# Nanobody design review: a cupin type-2 domain-containing protein

Target sequence: MKTKKENRDLNCNFFSDQRGEIYINKFKGIEFNVIFTKAGGYRAGDYHPTEQYSIILKGKIKLTLRQKNKDVSKQYGPNKLIIIPPNTPHLYKFITDTVIVEWLAGHYRAQYYEPYRKIINNQLEN

Starting nanobody, numbered sequentially along the chain: QVQLQESGGGLVQAGGSLRLSCAASGNIFSYQPFGWYRQAPGKEREFVAAIASDGYPYYADSVKGRFTISRDNAKNTVYLQMNSLKPEDTAVYYCASYLFDYWGQGTQVTVSS

Backbone model:
Amino acid sequence: MKTKKENRDLNCNFFSDQRGEIYINKFKGIEFNVIFTKAGGYRAGDYHPTEQYSIILKGKIKLTLRQKNKDVSKQYGPNKLIIIPPNTPHLYKFITDTVIVEWLAGHYRAQYYEPYRKIINNQLEN
Amino acid sequence: QVQLQESGGGLVQAGGSLRLSCAASGNIFSYQPFGWYRQAPGKEREFVAAIASDGYPYYADSVKGRFTISRDNAKNTVYLQMNSLKPEDTAVYYCASYLFDYWGQGTQVTVSS
Repeated sequence: MKTKKENRDLNCNFFSDQRGEIYINKFKGIEFNVIFTKAGGYRAGDYHPTEQYSIILKGKIKLTLRQKNKDVSKQYGPNKLIIIPPNTPHLYKFITDTVIVEWLAGHYRAQYYEPYRKIINNQLEN
Repeated sequence: QVQLQESGGGLVQAGGSLRLSCAASGNIFSYQPFGWYRQAPGKEREFVAAIASDGYPYYADSVKGRFTISRDNAKNTVYLQMNSLKPEDTAVYYCASYLFDYWGQGTQVTVSS
């Protein structure tokens, strides 16, 4: 798979906002994102029908999962594989400037979890 | 900067149909899922339908069989075909970009009995 996705000059592979930057990539059939987020930012607030995988390359996050009707939080630093189970709402709080590589076990499908979405929406709306 | 522009709302009698459109700016439309949410007065915003980056649609139970979501990647547009409308479908309908957490301004749908 060496076609259009090998050329980083494809303008459709990059996005930024006040939180940072997202690079959207595809390699050997796997879609993955490289995500740069400034300290204080929030991301996700959703869940997926398949496993989600994340590796922090630099920085520190607080990851909150909604499990068995409870919020469960843990901090993560670099060089650990984070696995979020299917249908598990999750919220990232970026404690420092952070770089994450993230992908899903299947196609990119999402649904918002409104209690976590309110936090993100409030930040983006100022 | 991503912008989302909803259109196609209006007043319709129960049993009628409307087609909503959400035009998205930017080159990364085809790489992400999009969703439709709605909010009735005094209620929380609720999920209606979403479409995956590969075109797979999924729906809230309350609209399954009546609403159809689709996307046209060449036009950077997501559609919501709403058939067999009911008064309880009355709401402001919002298009959402899941990857970037952006919402449109909303379009009003009013279903009269």

All structures and outcomes described here came from model predictions, and none from experiment.

## CDR contacts around the target's Tyr108

Round 1 applied Pro33Leu and Asp54Tyr to the starting design, the initial parent. In our computational screen, the pair was predicted to weaken binding severely. Pro33 in CDR1 had rested against the target's Tyr108, while Asp54 in CDR2 had hydrogen-bonded to its His107 and formed a salt bridge with its Arg109. The variant had no reliable pose. Losing the acid or the rigid proline could have been responsible.

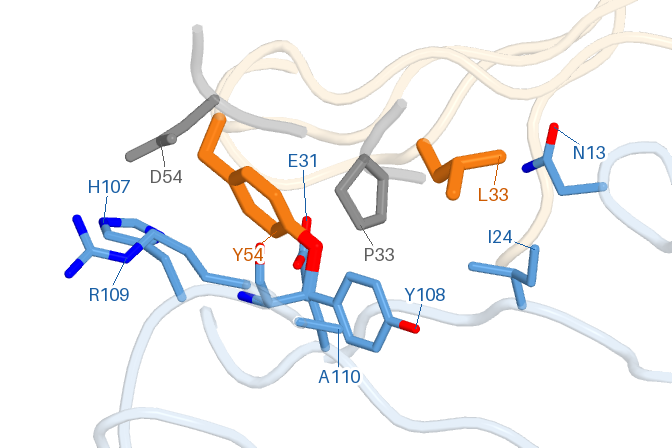
Asp54Tyr and Pro33Leu near the target's His107, Tyr108 and Arg109, with old side chains gray, new ones orange and target residues blue. In every panel, a dashed line is a polar contact in that particular model; some don't hold up in repeat predictions, and the text doesn't count them.

Round 2 combined Pro33Arg and Phe100Trp, which seemed to hurt predicted binding badly. Phe100 in CDR3 had lain against the target's Phe15 and Ile24, with a backbone hydrogen bond to its Arg19. The model could not place the variant with confidence. Both new side chains were larger, so crowding was a possible cause.

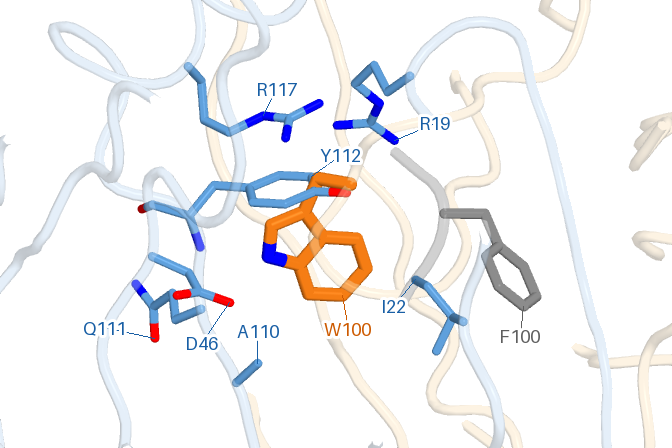
Phe100Trp, overlaid on the parent's pose, near the target's Arg19, Ile22 and Tyr112.

Round 3 made the single CDR3 swap Tyr98Asp, and predicted affinity was greatly improved. Tyr98 had contacted the target's Ala110, Gln111 and Tyr112. The aspartate kept Ala110, hydrogen-bonded to Tyr108 and engaged Arg117 through both a salt bridge and a backbone hydrogen bond. These polar contacts apparently outweighed the nearby like charge of the target's Asp46 and the loss of the binder's Asp54 bridge to Arg109. This variant became the parent.

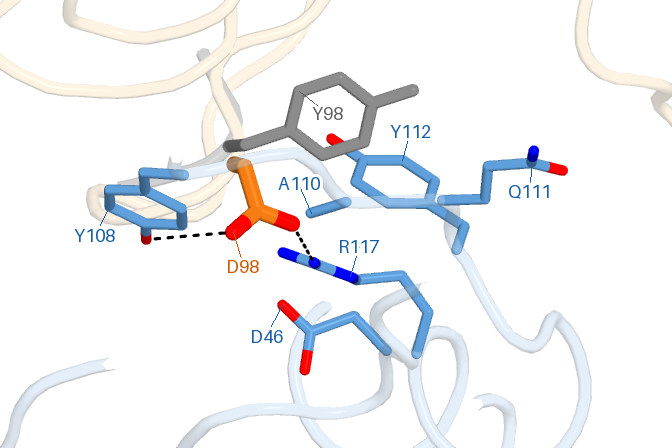
Tyr98Asp among the target's Asp46, Tyr108, Ala110 and Arg117.

## CDR1 and CDR3 along the target's N-terminal strands

Under Tyr31Phe, Asp54Ser and Tyr102Leu in round 4, modelled affinity went down sharply. Tyr31 in CDR1 had covered the target's Cys12, Asn13 and Ile24 and hydrogen-bonded to Asn13. Asp54 had held the target's His107, and Tyr102 in CDR3 had leaned on its Phe15. The swaps removed hydroxyls, a charge and a ring together, and without a dependable pose their effects could not be separated.

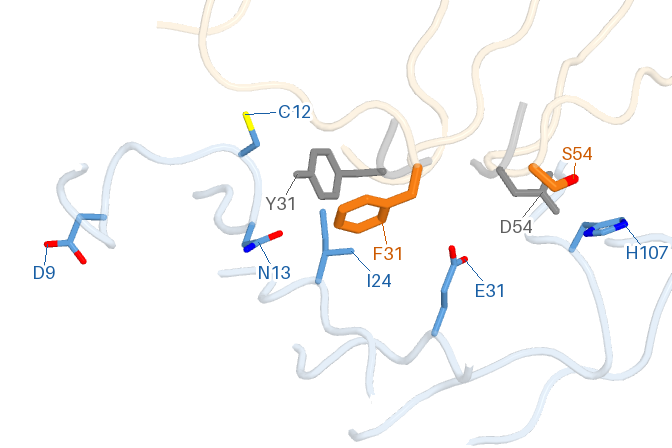
Tyr31Phe and Asp54Ser with the target's Cys12, Asn13, Ile24 and His107.

Round 5 tried Asn27Glu and Asp101His, and I read the prediction as a large loss for binding. Asn27 in CDR1 had touched the target's Cys12. Asp101 in CDR3 had formed salt bridges with the target's Arg19 and Arg117, which a mostly neutral histidine could not reproduce. That may have mattered, but the pose was unresolved and the added glutamate was also a suspect.

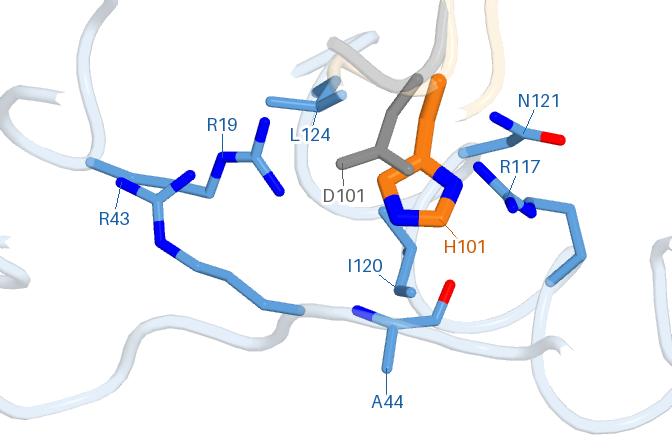
Asp101His, overlaid on the parent's pose, near the target's Arg19, Arg117 and Ile120.

For Tyr31Trp, Ala52Ser and Phe100Asn in round 6, the model indicated improved binding. Trp31 gave up the tyrosine's hydrogen bond but spread across the target's Leu10 through Asn13, Ile24 and Lys26. Position 52 in CDR2 only grazed the target before and after. Asn100 kept the target's Phe15 while releasing Ile22 and Ile24, and the binder's Ile28 now reached Ile24. The broad indole ring was a plausible source of the gain, though no variant isolated it. All three swaps entered the parent.

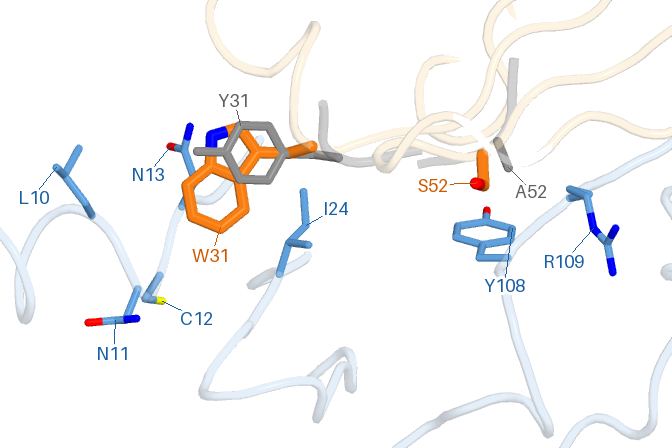
Tyr31Trp and Ala52Ser with the target's Leu10 through Asn13, Ile24, Tyr108 and Arg109.

## CDR2 at the target's His107, and the CDR1 edge

In round 7, the screen predicted that Tyr56Asp with Tyr102Trp would greatly weaken binding. Tyr56 in CDR2 had packed against the target's His107, a contact that a short acid would probably make poorly. Tyr102 had used its backbone to hydrogen-bond to the target's Tyr112, and a bulkier ring might have disturbed that. No trustworthy pose emerged to test either idea.

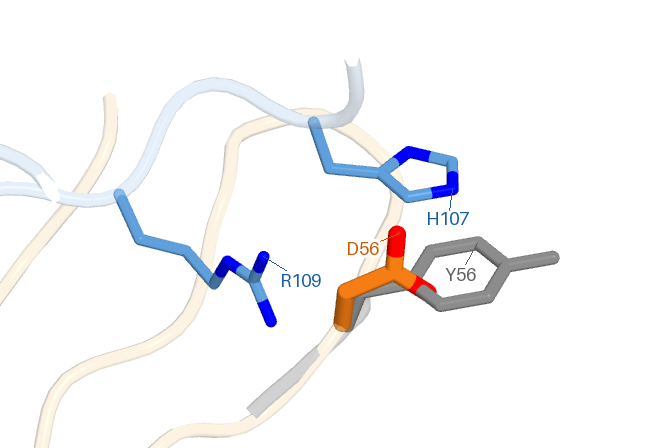
Tyr56Asp, overlaid on the parent's pose, beside the target's His107 and Arg109.

The Asn27Leu and Tyr56Ile swaps of round 8 appeared to do serious harm to computed binding. Asn27 had made a backbone hydrogen bond to the target's Asn13 and another bond to the backbone of its Phe14. Leucine offered no polar side chain for this, and isoleucine removed the ring facing the target's His107. The binder's placement again became uncertain.

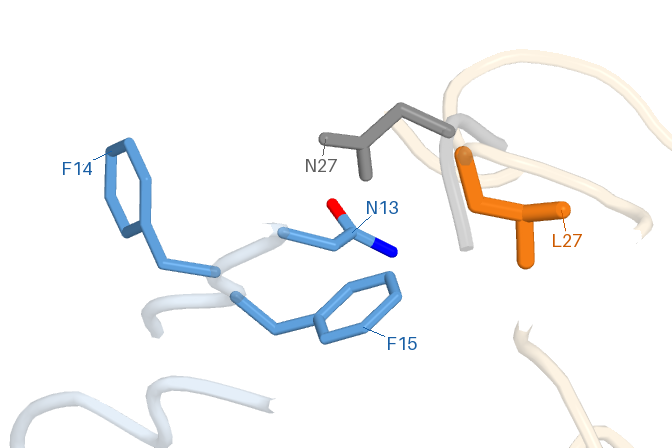
Asn27Leu beside the target's Asn13, Phe14 and Phe15.

Round 9 brought Ile28Leu, Ser30Glu and Ala50Glu, and predicted affinity was heavily compromised. In CDR1, Leu28 traded the target's Ile24 for Asn13 and Phe14 while keeping Phe15, and Glu30 lost the serine's backbone hydrogen bond to Lys26. Glu50 in CDR2 touched the target's Arg109 without forming a salt bridge. The binder shifted, losing the hydrogen bonds of its Asn27 and Asp54, so the added acids seemed to bring little in return.

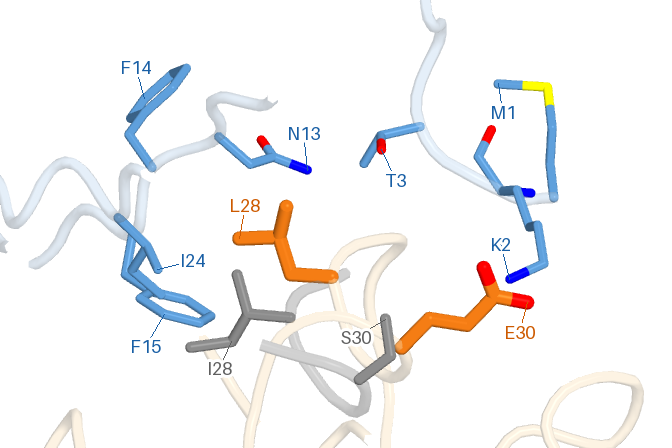
Ile28Leu and Ser30Glu near the target's Thr3, Asn13, Phe15 and Ile24.

## CDR3 by the target's Arg117, and the CDR1 aromatic

With Asp98Gly and Tyr102Phe in round 10, expected affinity fell steeply. Asp98 had engaged the target's Tyr108, Ala110 and Arg117. Glycine left no side chain to do so and may have loosened the loop. Position 102 lost only a hydroxyl and had bonded through its backbone, so the glycine looked the likelier cause, although there was no firm pose to confirm it.

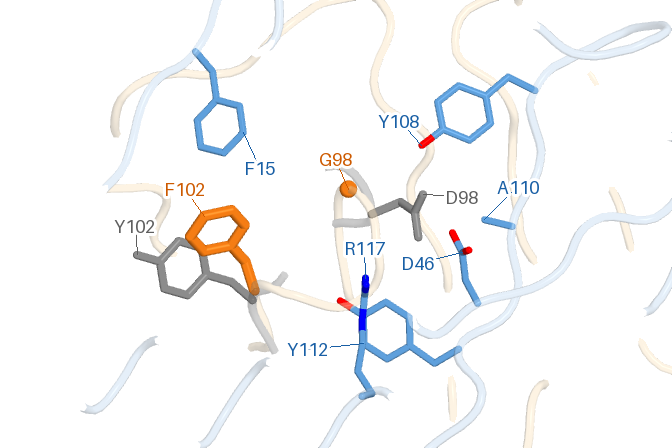
Asp98Gly and Tyr102Phe, overlaid on the parent's pose, near the target's Phe15, Tyr108, Tyr112 and Arg117.

Round 11 joined Trp31Ser, Asp98Lys and Tyr102Phe, which to my eye gave a major predicted loss. Serine could not cover the target surface that Trp31 had spanned, and lysine put a positive charge where the aspartate had paired with the target's Arg117. Either could explain why the model settled on no clear binding mode.

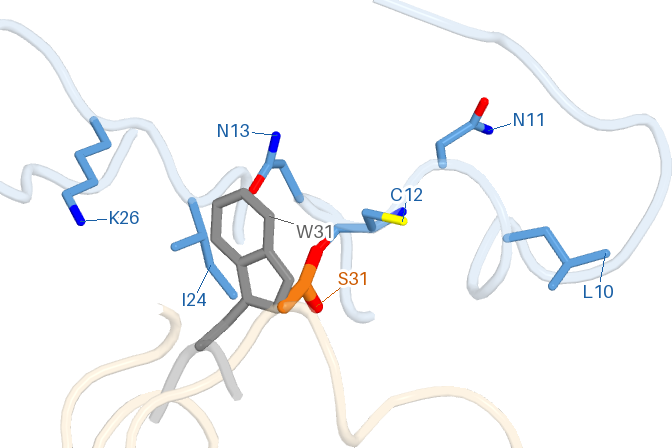
Trp31Ser facing the target's Leu10 through Asn13, Ile24 and Lys26.

Model output for round 12, with Ile28Leu, Trp31Tyr and Asn100Ile, showed impaired binding. Tyr31 touched only the target's Asn13, a much smaller footprint than the tryptophan's. Leu28 again let go of the target's Ile24, while Ile100 simply kept Phe15. The pose moved, bringing the binder's Asp54 near the like-charged Glu31 of the target. This was consistent with Trp31 and Ile28 helping to seat CDR1.

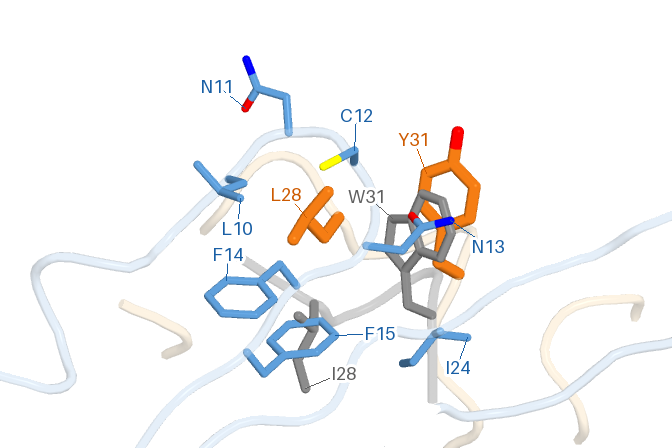
Trp31Tyr and Ile28Leu along the target's Leu10 through Phe15 and Ile24.

Round 13 paired Asp98Tyr with Asp101Asn, and the screen predicted stronger binding. The restored Tyr98 gave up the salt bridge to the target's Arg117, instead packing against Ala110 and Tyr112 and hydrogen-bonding to the Ala110 backbone. Asn101 replaced salt bridges to the target's Arg19 and Arg117 with a hydrogen bond to Arg117.

The old aspartates had also sat near the target's Asp46 and Asp17, so relief of repulsion may have helped. Since round 3 had favored aspartate at 98, the preference there probably depended on the surrounding residues. Both swaps were carried into the parent.

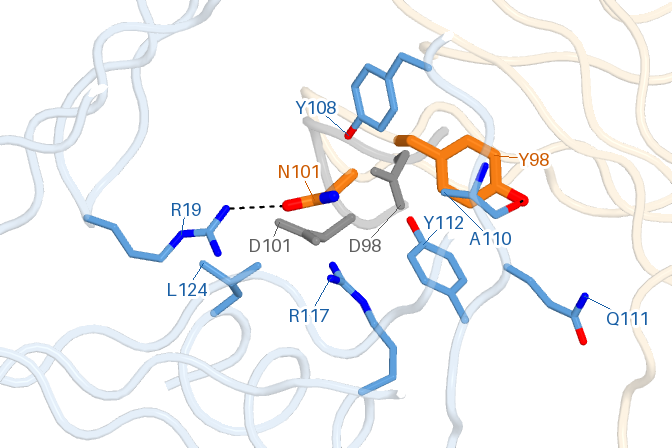
Asp101Asn and Asp98Tyr with the target's Arg19, Ala110, Tyr112 and Arg117.

## Packing around the target's Ile24, His107 and Tyr108

The lone Leu99Gln swap of round 14 seemed to hurt modelled binding greatly. Leu99 in CDR3 had sat against the target's Ile24 and Tyr108. Glutamine kept Tyr108 but exchanged Ile24 for Phe15, and the binder moved, losing the backbone bond from its Asn27 to the target's Asn13. A polar amide was presumably a poor match for this hydrophobic spot.

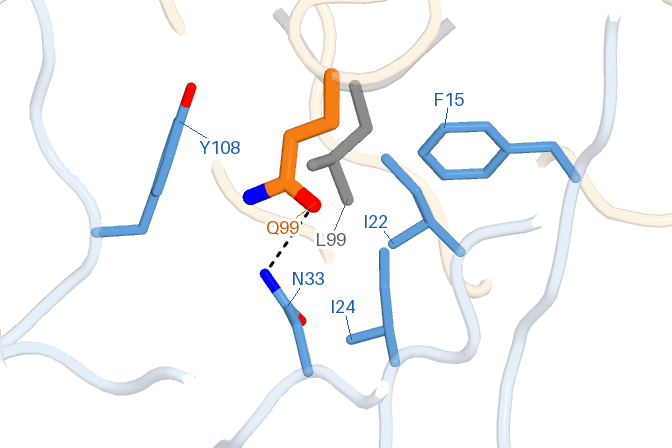
Leu99Gln among the target's Phe15, Ile22, Ile24 and Tyr108.

Round 15 tested Tyr56Thr alone, and computed affinity was severely compromised. Tyr56 had reached the target's His107, whereas threonine made no lasting contact. The pose shifted, and the binder's Ser53, Pro57 and Tyr58 lost contacts with the target's Lys26, Arg109 and Pro49, respectively. The ring appeared to steady CDR2 as a whole, which also fitted the aspartate and isoleucine results.

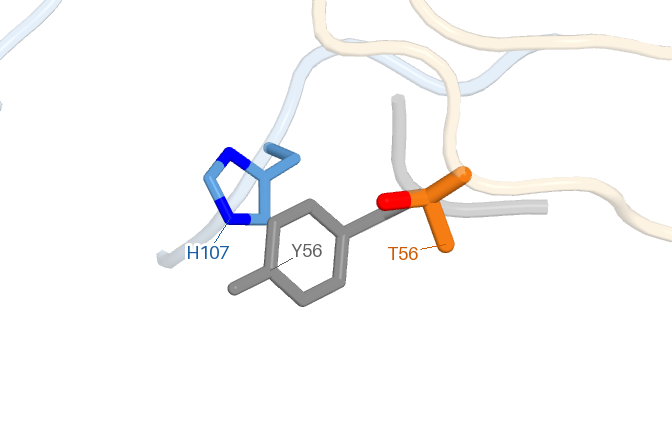
Tyr56Thr beside the target's His107.

Under Tyr98Lys and Asn101Tyr in round 16, predicted affinity dropped a long way. Lys98 left the target's Ala110 and hydrogen-bonded to Tyr108, with backbone bonds to Tyr112 and Arg117. Tyr101 bonded to the target's Arg19 and lay along Arg117, Ile120, Asn121 and Leu124. These new contacts did not explain the loss. Possible costs were a positive charge near the target's Arg117 and the separation of the binder's Leu99 from Ile24 and Tyr108.

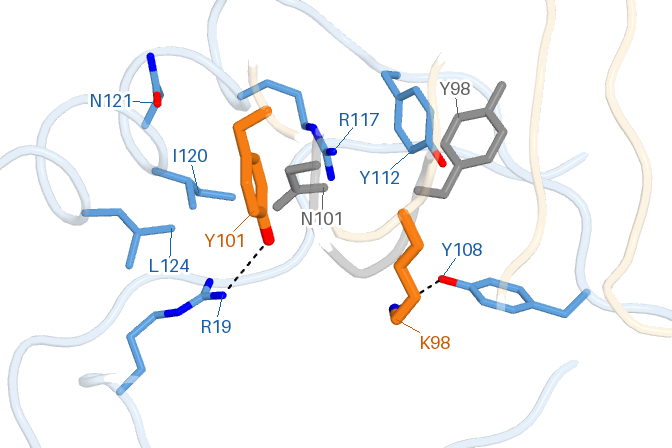
Asn101Tyr and Tyr98Lys, with the parent laid onto the new pose, near the target's Arg19, Tyr108, Tyr112 and Arg117.

Round 17 introduced Pro33Leu, Ile51Thr and Asp54Glu, and I took the prediction as a heavy loss for binding. Pro33 had contacted the target's Tyr108, Ile51 in CDR2 had only brushed its Arg109, and Asp54 had hydrogen-bonded to its His107. Glutamate kept the charge but lengthened the side chain, perhaps spoiling that bond. With no convincing pose, the cause remained open.

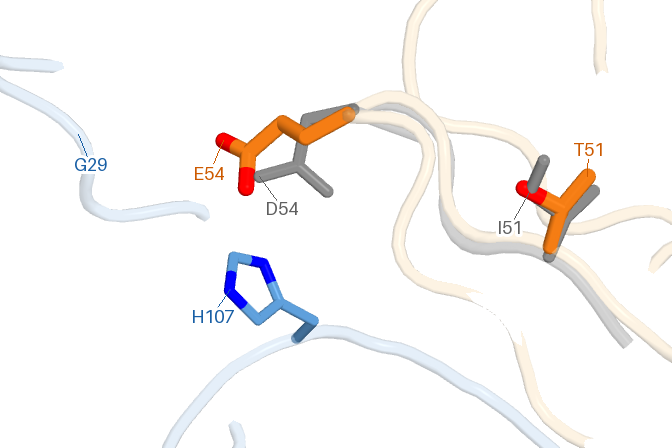
Asp54Glu and Ile51Thr, overlaid on the parent's pose, near the target's Gly29 and His107.

## The interface as a whole

The best design came from round 13. It differed from the start by Tyr31Trp, Ala52Ser, Phe100Asn and Asp101Asn, had a confidently modelled interface and was predicted to bind far better.

Final sequence: QVQLQESGGGLVQAGGSLRLSCAASGNIFSWQPFGWYRQAPGKEREFVAAISSDGYPYYADSVKGRFTISRDNAKNTVYLQMNSLKPEDTAVYYCASYLNNYWGQGTQVTVSS

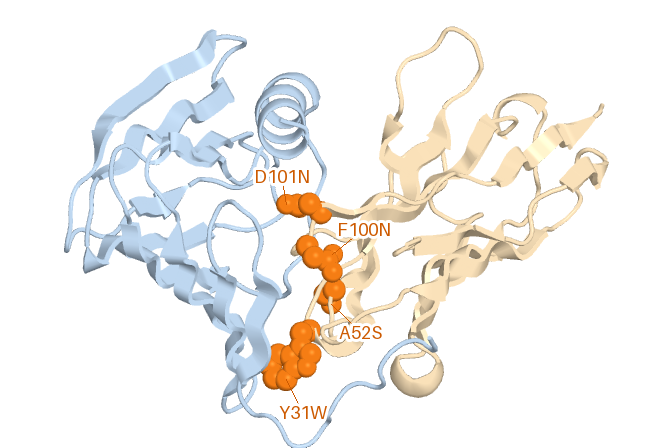
The final complex, with the target pale blue, the binder pale orange and side chains that differ from the start as orange spheres.

The predictions most clearly favored two binder side chains, each tested by a single swap: hydrophobic Leu99 against the target's Ile24 and Tyr108, and aromatic Tyr56 against its His107. Combined swaps also pointed to a broad tryptophan at 31 over the target's Leu10 through Asn13. The binder's framework residues Tyr37, Phe47 and Trp103 supported the target's Gln111 and Tyr112, but were never varied.

In CDR3, the predictions favored either aspartates at both 98 and 101 or, better in the later parent, Tyr98 with neutral Asn101 facing the target's Arg117. Asparagine sufficed at 100.

They argued against a polar amide at 99, a smaller non-aromatic residue at 56, and glycine or lysine at 98. Every variant that altered the binder's Asn27, Ile28, Pro33, Asp54 or Tyr102 also fared worse. Because those swaps always came with others, keeping these residues was a cautious default rather than a demonstrated requirement.